Designing a minibinder against a GNAT family acetyltransferase

The starting design is a 78-residue helical minibinder that rests its N-terminal loop and first helix against a GNAT family acetyltransferase from Imperialibacter, with further contacts from helices 2 and 4. Every structure and binding outcome here is predicted by computation, not measured.

Target: MKIRKGTIEEVAEASLHIPELHDPYKTAVYHQRLGNTPHLILVAEADGKVAGFKVGYDRYKDGSFYSWMGGLLPAYRSQGIYQELTATMEQWASENGYTHMLLKTRNKLKPMIRFCLSQGYYVSGFSEHPDPMESRIYFRKELQVKSQNANAK

Starting design: DEESSEYYNMNQGDPEEAMEIVGKLMGDVLSKKEMEKLKYYALYDKKKFKKLVKKYVEKYAKKLGAKAKLLKAIWGLN

The predicted pose of the binder on its target:
Amino acid sequence: MKIRKGTIEEVAEASLHIPELHDPYKTAVYHQRLGNTPHLILVAEADGKVAGFKVGYDRYKDGSFYSWMGGLLPAYRSQGIYQELTATMEQWASENGYTHMLLKTRNKLKPMIRFCLSQGYYVSGFSEHPDPMESRIYFRKELQVKSQNANAK
Amino acid sequence: DEESSEYYNMNQGDPEEAMEIVGKLMGDVLSKKEMEKLKYYALYDKKKFKKLVKKYVEKYAKKLGAKAKLLKAIWGLN
């Protein structure tokens, strides 16, 4: 299993194989959203196949890096792959001058909420929806400042 | 008891994201009432939201110019 930069086309194609996505975004949405903004598209590759993805961009231009979309194909879940995608994006964001991560998720997505808490994210906001299960929970995580240069050795 | 370790985050169909696109591409053309109506349907009825976007794209096609074509591509309007 390998994590690498991917393409909009790879993400759109992988989305067709995620059952929880009933009407996956077309590439025009990805192009409009990511277009002229700093962004990162990561894919997890296993056995020459895309197993999952994570897409983020500089949504707020405020020092945050926004994790917008992500998912795993069912056969590749519960193997730590999304943790690796998340860590890779966090490292990239830190290296590119971002001070914190932001994301939002739907209130009904308990696995994602537990994942965010387990990865050191904290609740930073809430957006109410008429259906409480569709309310959005906002999460934030401070990125490590590269303050320690291991002399290493 | 095992907790599912499925990890995915799907912002597809998100009302805030839909209204960001509307604001960027139609915000200087729509009235306040028209914006609020779209905001309502973005929350309550995504099919009516798309129909209303199509209606406003047709109503304001001249003012929108090239943005009309982009709006049609984004939401699959015909």
């Amino acid at each position: 299993m390998k994590i690498r930069k991917g393409t909009i086309e790879e993400v759109a194609e992988a989305s067709l194989h995620i059952p929880e996505l009933h009407d996956p975004y077309k590439t025009a949405v990805y192009h409009q959203r990511l277009g002229n903004t700093p962004h990162l598209i990561l894919v997890a590759e296993a056995d020459g196949k895309v197993a999952g993805f994570k897409v983020g961009y500089d949504r707020y231009k405020d020092g945050s890096f926004y994790s917008w979309m992500g998912g795993l194909l069912p056969a590749y879940r519960s193997q730590g792959i999304y943790q690796e995608l998340t860590a890779t994006m966090e490292q990239w964001a830190s290296e590119n001058g971002y001070t914190h991560m932001l994301l939002k998720t739907r209130n009904k997505l308990k696995p994602m909420i537990r994942f965010c808490l387990s990865q050191g994210y904290y609740v930073s906001g809430f957006s109410e929806h008429p259906d409480p299960m569709e309310s959005r929970i906002y999460f934030r995580k401070e990125l490590q400042v590269k303050s320690q240069n291991a002399n290493a050795k | 008891d095992e907790e599912s370790s499925e990890y995915y985050n799907m912002n597809q169909g998100d009302p805030e994201e839909a209204m960001e696109i509307v604001g960027k591409l139609m915000g200087d053309v729509l009235s306040k009432k028209e914006m609020e109506k779209l905001k309502y349907y973005a929350l309550y009825d995504k099919k009516k939201f798309k129909k209303l976007v199509k209606k406003y794209v047709e109503k304001y096609a001249k003012k929108l110019g090239a943005k009309a074509k982009l709006l049609k591509a984004i939401w699959g309007l015909n």

Each design is compared with the working design, the best so far. Mutated residues belong to the binder, and the partners they touch belong to the target.

1. Loop residue Met10 lies against the target's Glu20 and Leu21. What does asparagine in place of Met10 do? Result: The design scores about level with the start and is not kept. Asn10 still touches Leu21 and hydrogen bonds to the target's Glu20 backbone, while binder Gln12 reaches Met69. Polar contact may offset the lost hydrophobic surface.

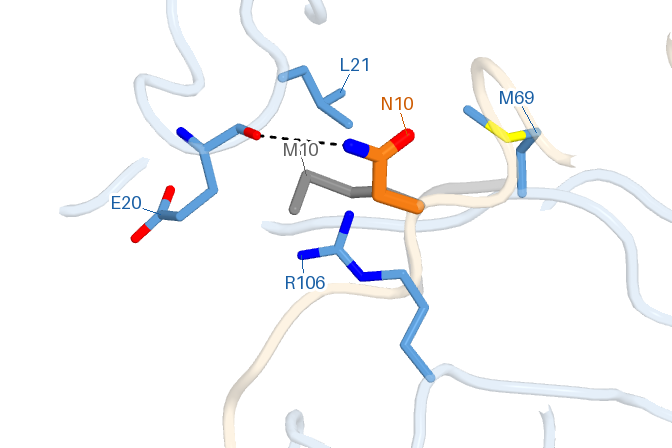
Asparagine (orange) in place of Met10 (gray), with target Glu20, Leu21 and Met69 in blue. Throughout, dashed lines are the polar contacts of just the one model drawn; the text counts only contacts that most of the models share.

2. Loop residue Asn9 hydrogen bonds to the Gly70 and Lys104 backbones. In the binder's helices, Tyr44 rests on Pro130, Ile21 grazes Gln32 and Arg33, and Ala73 grazes Ala28. What follows from tyrosine in place of both Asn9 and Ala73, glutamine in place of Ile21 and leucine in place of Tyr44? Result: A predicted loss, with no reliable placement on the target. Tyrosine may crowd Asn9's site, but no mutation can be blamed alone.

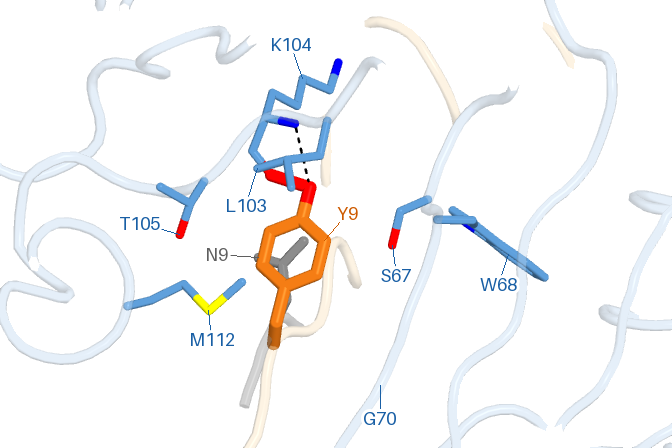
Tyrosine in place of Asn9, near target Gly70, Lys104 and Thr105.

3. Loop residue Glu3 has no lasting target contact. Does isoleucine in place of Glu3 matter? Result: Predicted binding hardly changes, and the working design stands. Ile3 finds no partner either, which may explain the tie, although binder residues 11 to 13 shed some contacts.

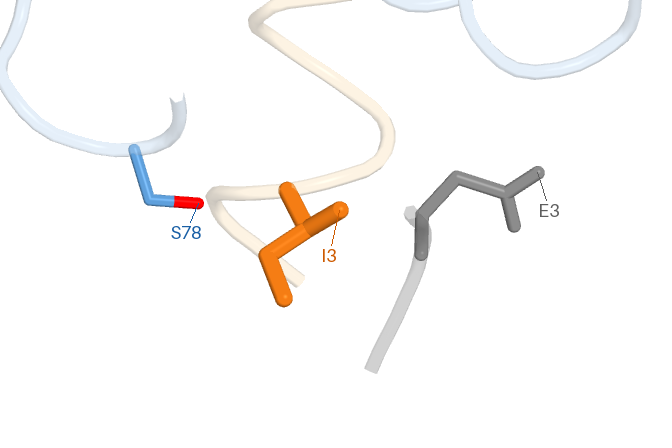
Isoleucine in place of Glu3 near target Ser78, with the old binder overlaid on the new pose.

4. The binder's Glu20, in helix 1, forms salt bridges with Arg33 and Arg59. How does tryptophan in place of Glu20 fare? Result: It is expected to hurt greatly, and no dependable pose emerges. A bulky, neutral ring probably suits these two positive charges poorly.

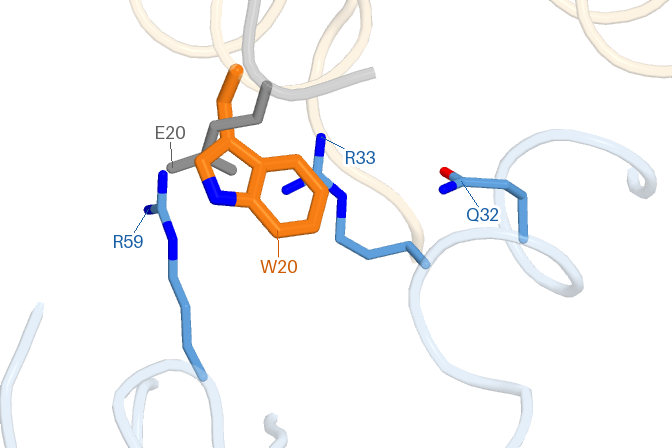
Tryptophan in place of binder Glu20, overlaid on the earlier pose beside target Arg33 and Arg59.

5. Loop residue Asn11 contacts Tyr25, Trp68 and Lys104. In helix 1, Glu16 pairs with Arg59 and Lys104 and bonds to Tyr138, while Ile21 skims Gln32 and Arg33. Leu43, in helix 2, meets His129 and Pro130. What about serine in place of Asn11, lysine in place of Glu16, glutamate in place of Ile21 and glycine in place of Leu43? Result: The design scores far below the working design, and its pose is uncertain. Charge repulsion at Lys16 is one plausible cause.

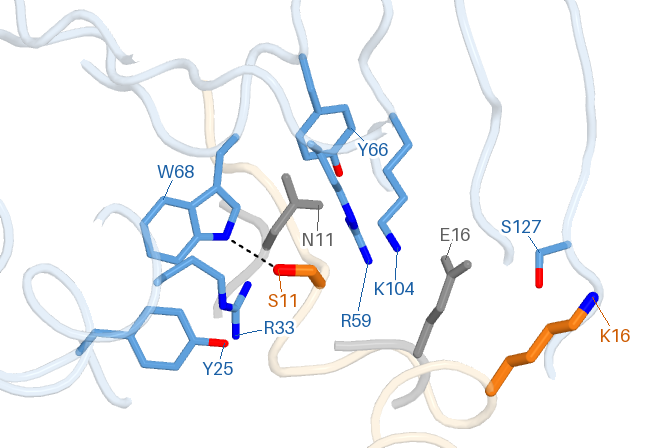
Serine in place of Asn11 and lysine in place of Glu16, near target Arg59, Trp68 and Lys104.

6. In helix 1, Glu17 hydrogen bonds to Arg33 and Trp68, and Pro15 brushes Arg136. Asn9 holds the target's backbone, and Glu3 is free. What comes of phenylalanine in place of Glu3, isoleucine in place of Asn9, glutamate in place of Pro15 and lysine in place of Glu17? Result: A large predicted loss, without a trustworthy pose. Removing the polar groups of Asn9 and Glu17 may contribute, though neither is tested alone.

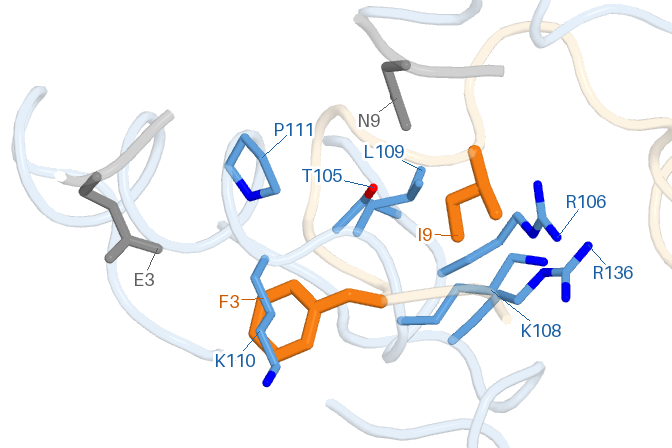
Isoleucine in place of Asn9 and phenylalanine in place of Glu3, overlaid on the earlier pose near target Thr105, Arg106 and Leu109.

7. Loop residue Tyr8 lightly touches the surface around Gly70 and Leu109, and Met10 meets the target's Glu20 and Leu21. Lys24, in helix 1, grazes Gln32, while Lys33, in helix 2, has no steady partner. What happens with phenylalanine in place of Tyr8, asparagine in place of Met10, aspartate in place of Lys24 and serine in place of Lys33? Result: The set is expected to help and becomes the working design. Asp24 bonds to Gln32 and forms a salt bridge with Arg33, Phe8 rests on the target's Glu20, and Asn10 stays on Leu21. Binder Gln12 also reaches Met69, and Ile21 settles against Arg33. The charge reversal near Arg33 is an appealing explanation, but the credit belongs to the group.

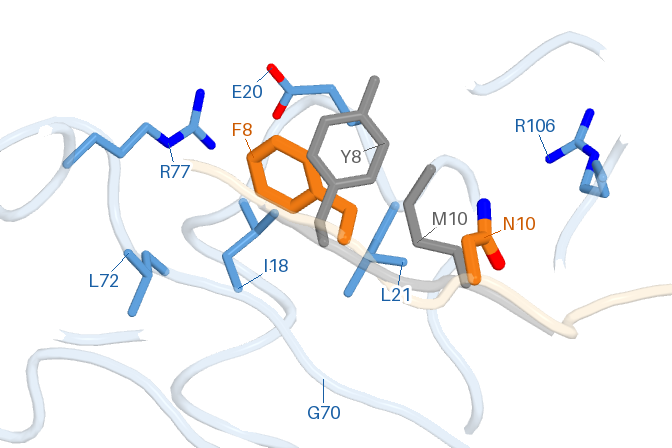
Phenylalanine in place of Tyr8 and asparagine in place of Met10, near target Glu20, Leu21 and Gly70.

8. The terminal Asp1 makes no steady target contact. What is the effect of serine in place of Asp1? Result: A predicted gain, and the mutation is carried forward. Ser1 also lacks a partner, so contacts do not explain it.

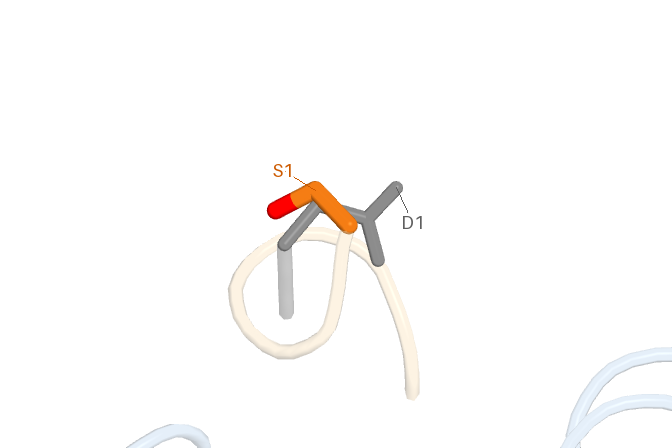
Serine in place of Asp1, with no target residue close enough to draw.

9. Asn10 bonds to the target's Glu20 backbone and touches Leu21, Leu43 meets His129 and Pro130, and binder Asp28 (loop) and Lys32 (helix 2) lack partners. What if we put proline in place of both Asn10 and Lys32, glutamate in place of Asp28 and valine in place of Leu43? Result: Predicted binding falls sharply. Pro10 touches Leu21 and Leu109, but its neighbours Asn11 and Gln12 lose hydrogen bonds, and Val43 keeps only a backbone bond to His129 while still touching Pro130. The prolines may distort the loop or helix 2.

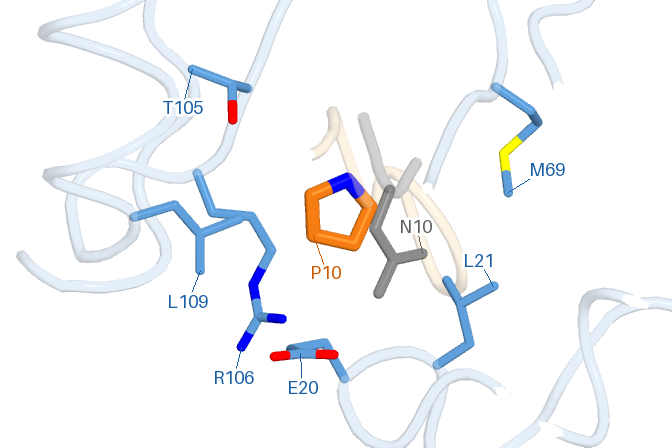
Proline in place of Asn10, near target Glu20, Leu21 and Leu109.

10. Ile74, in helix 4, nestles against Ala28, Val29 and Gln32. How does valine in place of Ile74 compare? Result: It scores below the working design. Val74 reaches only Val29, and the binder's loop loses hydrogen bonds. Binder Leu70 takes up Ala28 and Gln32, apparently without making up for the shorter side chain.

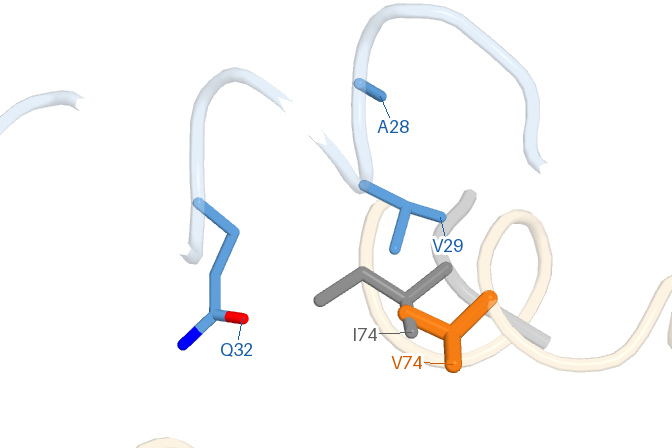
Valine in place of Ile74, beside target Ala28, Val29 and Gln32.

11. Phe8 touches the target's Glu20 and Leu109, Asn9 and Asn10 bond to its backbone, and Glu16 pairs with Arg59 and Lys104. What follows from leucine in place of Phe8, tryptophan in place of Asn9, isoleucine in place of Asn10 and tyrosine in place of Glu16? Result: They are expected to hurt badly, and the binder cannot be placed with confidence. Lost hydrogen bonds, lost charge and added bulk could all contribute.

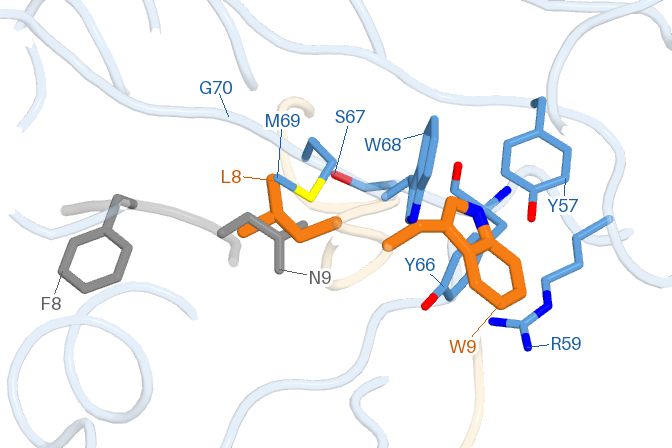
Tryptophan in place of Asn9 and leucine in place of Phe8, overlaid on the earlier pose near target Trp68, Met69 and Gly70.

12. Leu70, in helix 4, only brushes Gln32. What does glutamate in place of Leu70 do? Result: It scores above the working design and replaces it. Glu70 also just brushes Gln32, and binder Leu43 loses its bond to His129, leaving the gain unexplained by contacts.

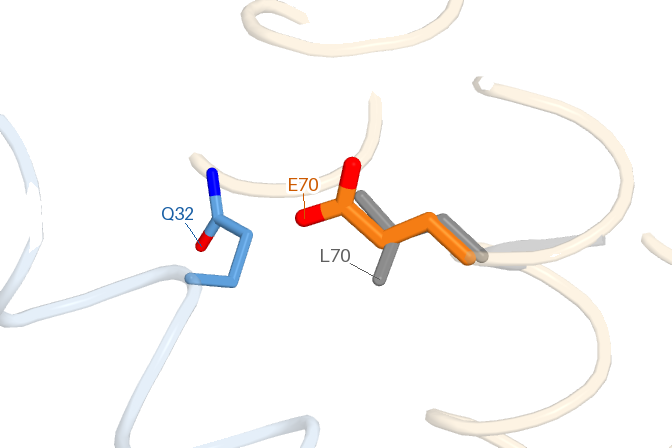
Glutamate in place of Leu70, beside target Gln32.

13. Glu3 now lies against Phe115. How does isoleucine in place of Glu3 fare here? Result: A predicted loss, although Ile3 touches both Gln83 and Phe115. The contacts offer no clear reason, but the tie in design 3 suggests that the effect depends on the rest of the binder.

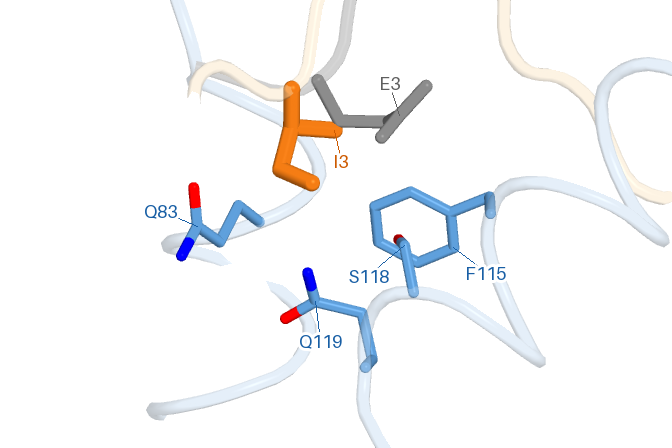
Isoleucine in place of Glu3, near target Gln83 and Phe115.

14. Asn10 rests on Leu21. What happens on restoring methionine in place of Asn10? Result: The reversal is expected to hurt, even though Met10 reaches Leu109 as well as Leu21. Since the two residues tie in design 1, asparagine's advantage seems to depend on context.

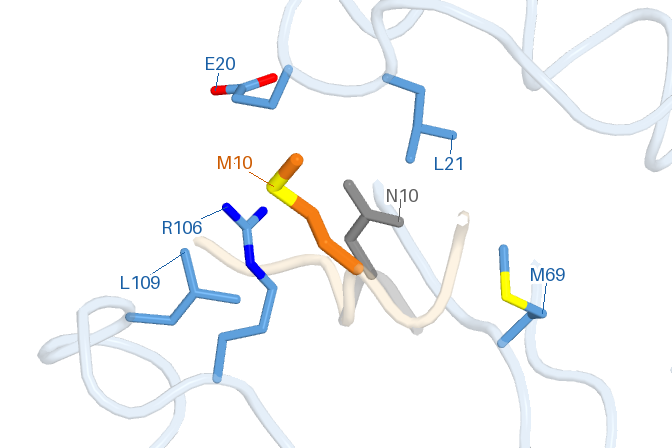
Methionine in place of Asn10, near target Leu21 and Leu109.

15. The binder's Glu20 still pairs with Arg33 and Arg59. What about aspartate in place of Glu20? Result: The prediction is about even, so glutamate stays. Asp20 keeps both salt bridges, while binder Asn9 exchanges some partners. Together with design 4, this suggests that charge matters more than exact reach.

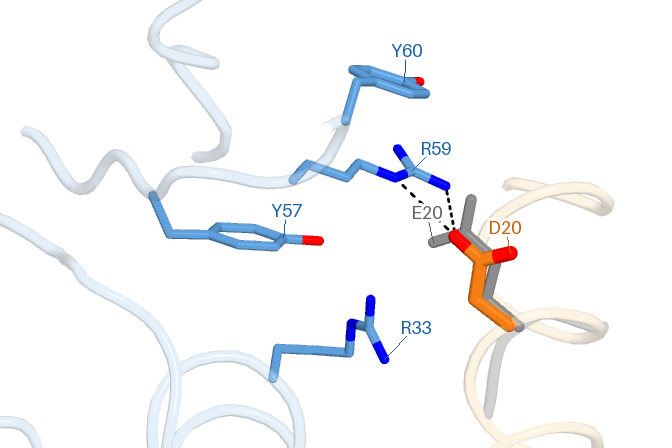
Aspartate in place of binder Glu20, beside target Arg33 and Arg59.

16. Asn11 hydrogen bonds to the Trp68 and Lys104 backbones. What does histidine in place of Asn11 bring? Result: It scores below the working design. His11 bonds to Tyr25 and Trp68 and presses on Trp68, Met69 and Lys104, but the Lys104 bond disappears, and binder Asn9 and Gln12 trade contacts. The larger ring probably shifts the loop.

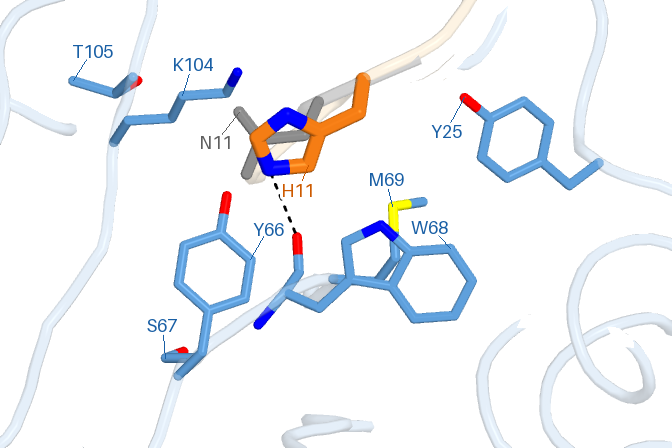
Histidine in place of Asn11, near target Tyr25, Trp68 and Lys104.

Design 12 is the best overall, scoring far above the start with a confidently predicted interface. It carries Ser1, Phe8, Asn10, Asp24, Ser33 and Glu70.

Final design: SEESSEYFNNNQGDPEEAMEIVGDLMGDVLSKSEMEKLKYYALYDKKKFKKLVKKYVEKYAKKLGAKAKELKAIWGLN

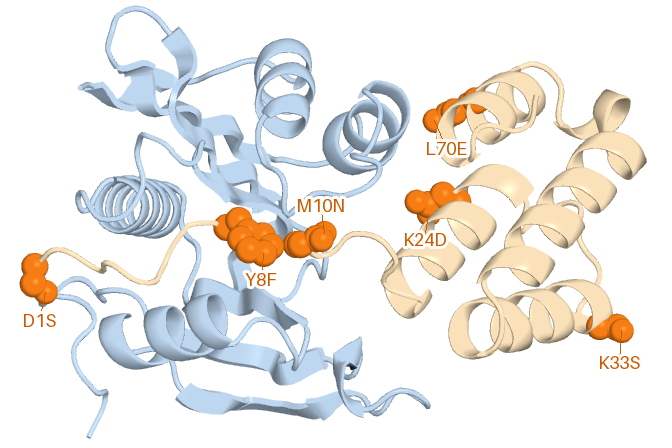
The final complex, with the target pale blue, the binder pale orange and side chains that differ from the start as orange spheres.

The predictions favor a binder loop with compact polar residues at positions 9 to 11, where Asn9 and Asn11 join Gln12 in hydrogen bonding to the target's backbone. They favor acids at binder positions 14, 16, 20 and 24, facing the target's Arg33, Arg59 and Lys104, with either acid serving at 20. Binder Glu17 bonds to Tyr25 and Trp68, while Phe8, Ile21, Leu43, Tyr44 and Ile74 supply hydrophobic contact. Ser1 and Glu70 are favored for reasons the contacts do not reveal.

The predictions argue against histidine at binder position 11, tryptophan at 20, valine at 74 and, in the final setting, isoleucine at 3 or methionine at 10. Less certainly, because these mutations come in groups, they also discourage large or hydrophobic residues at 9, lysine at 16 or 17, and proline at 10 or 32.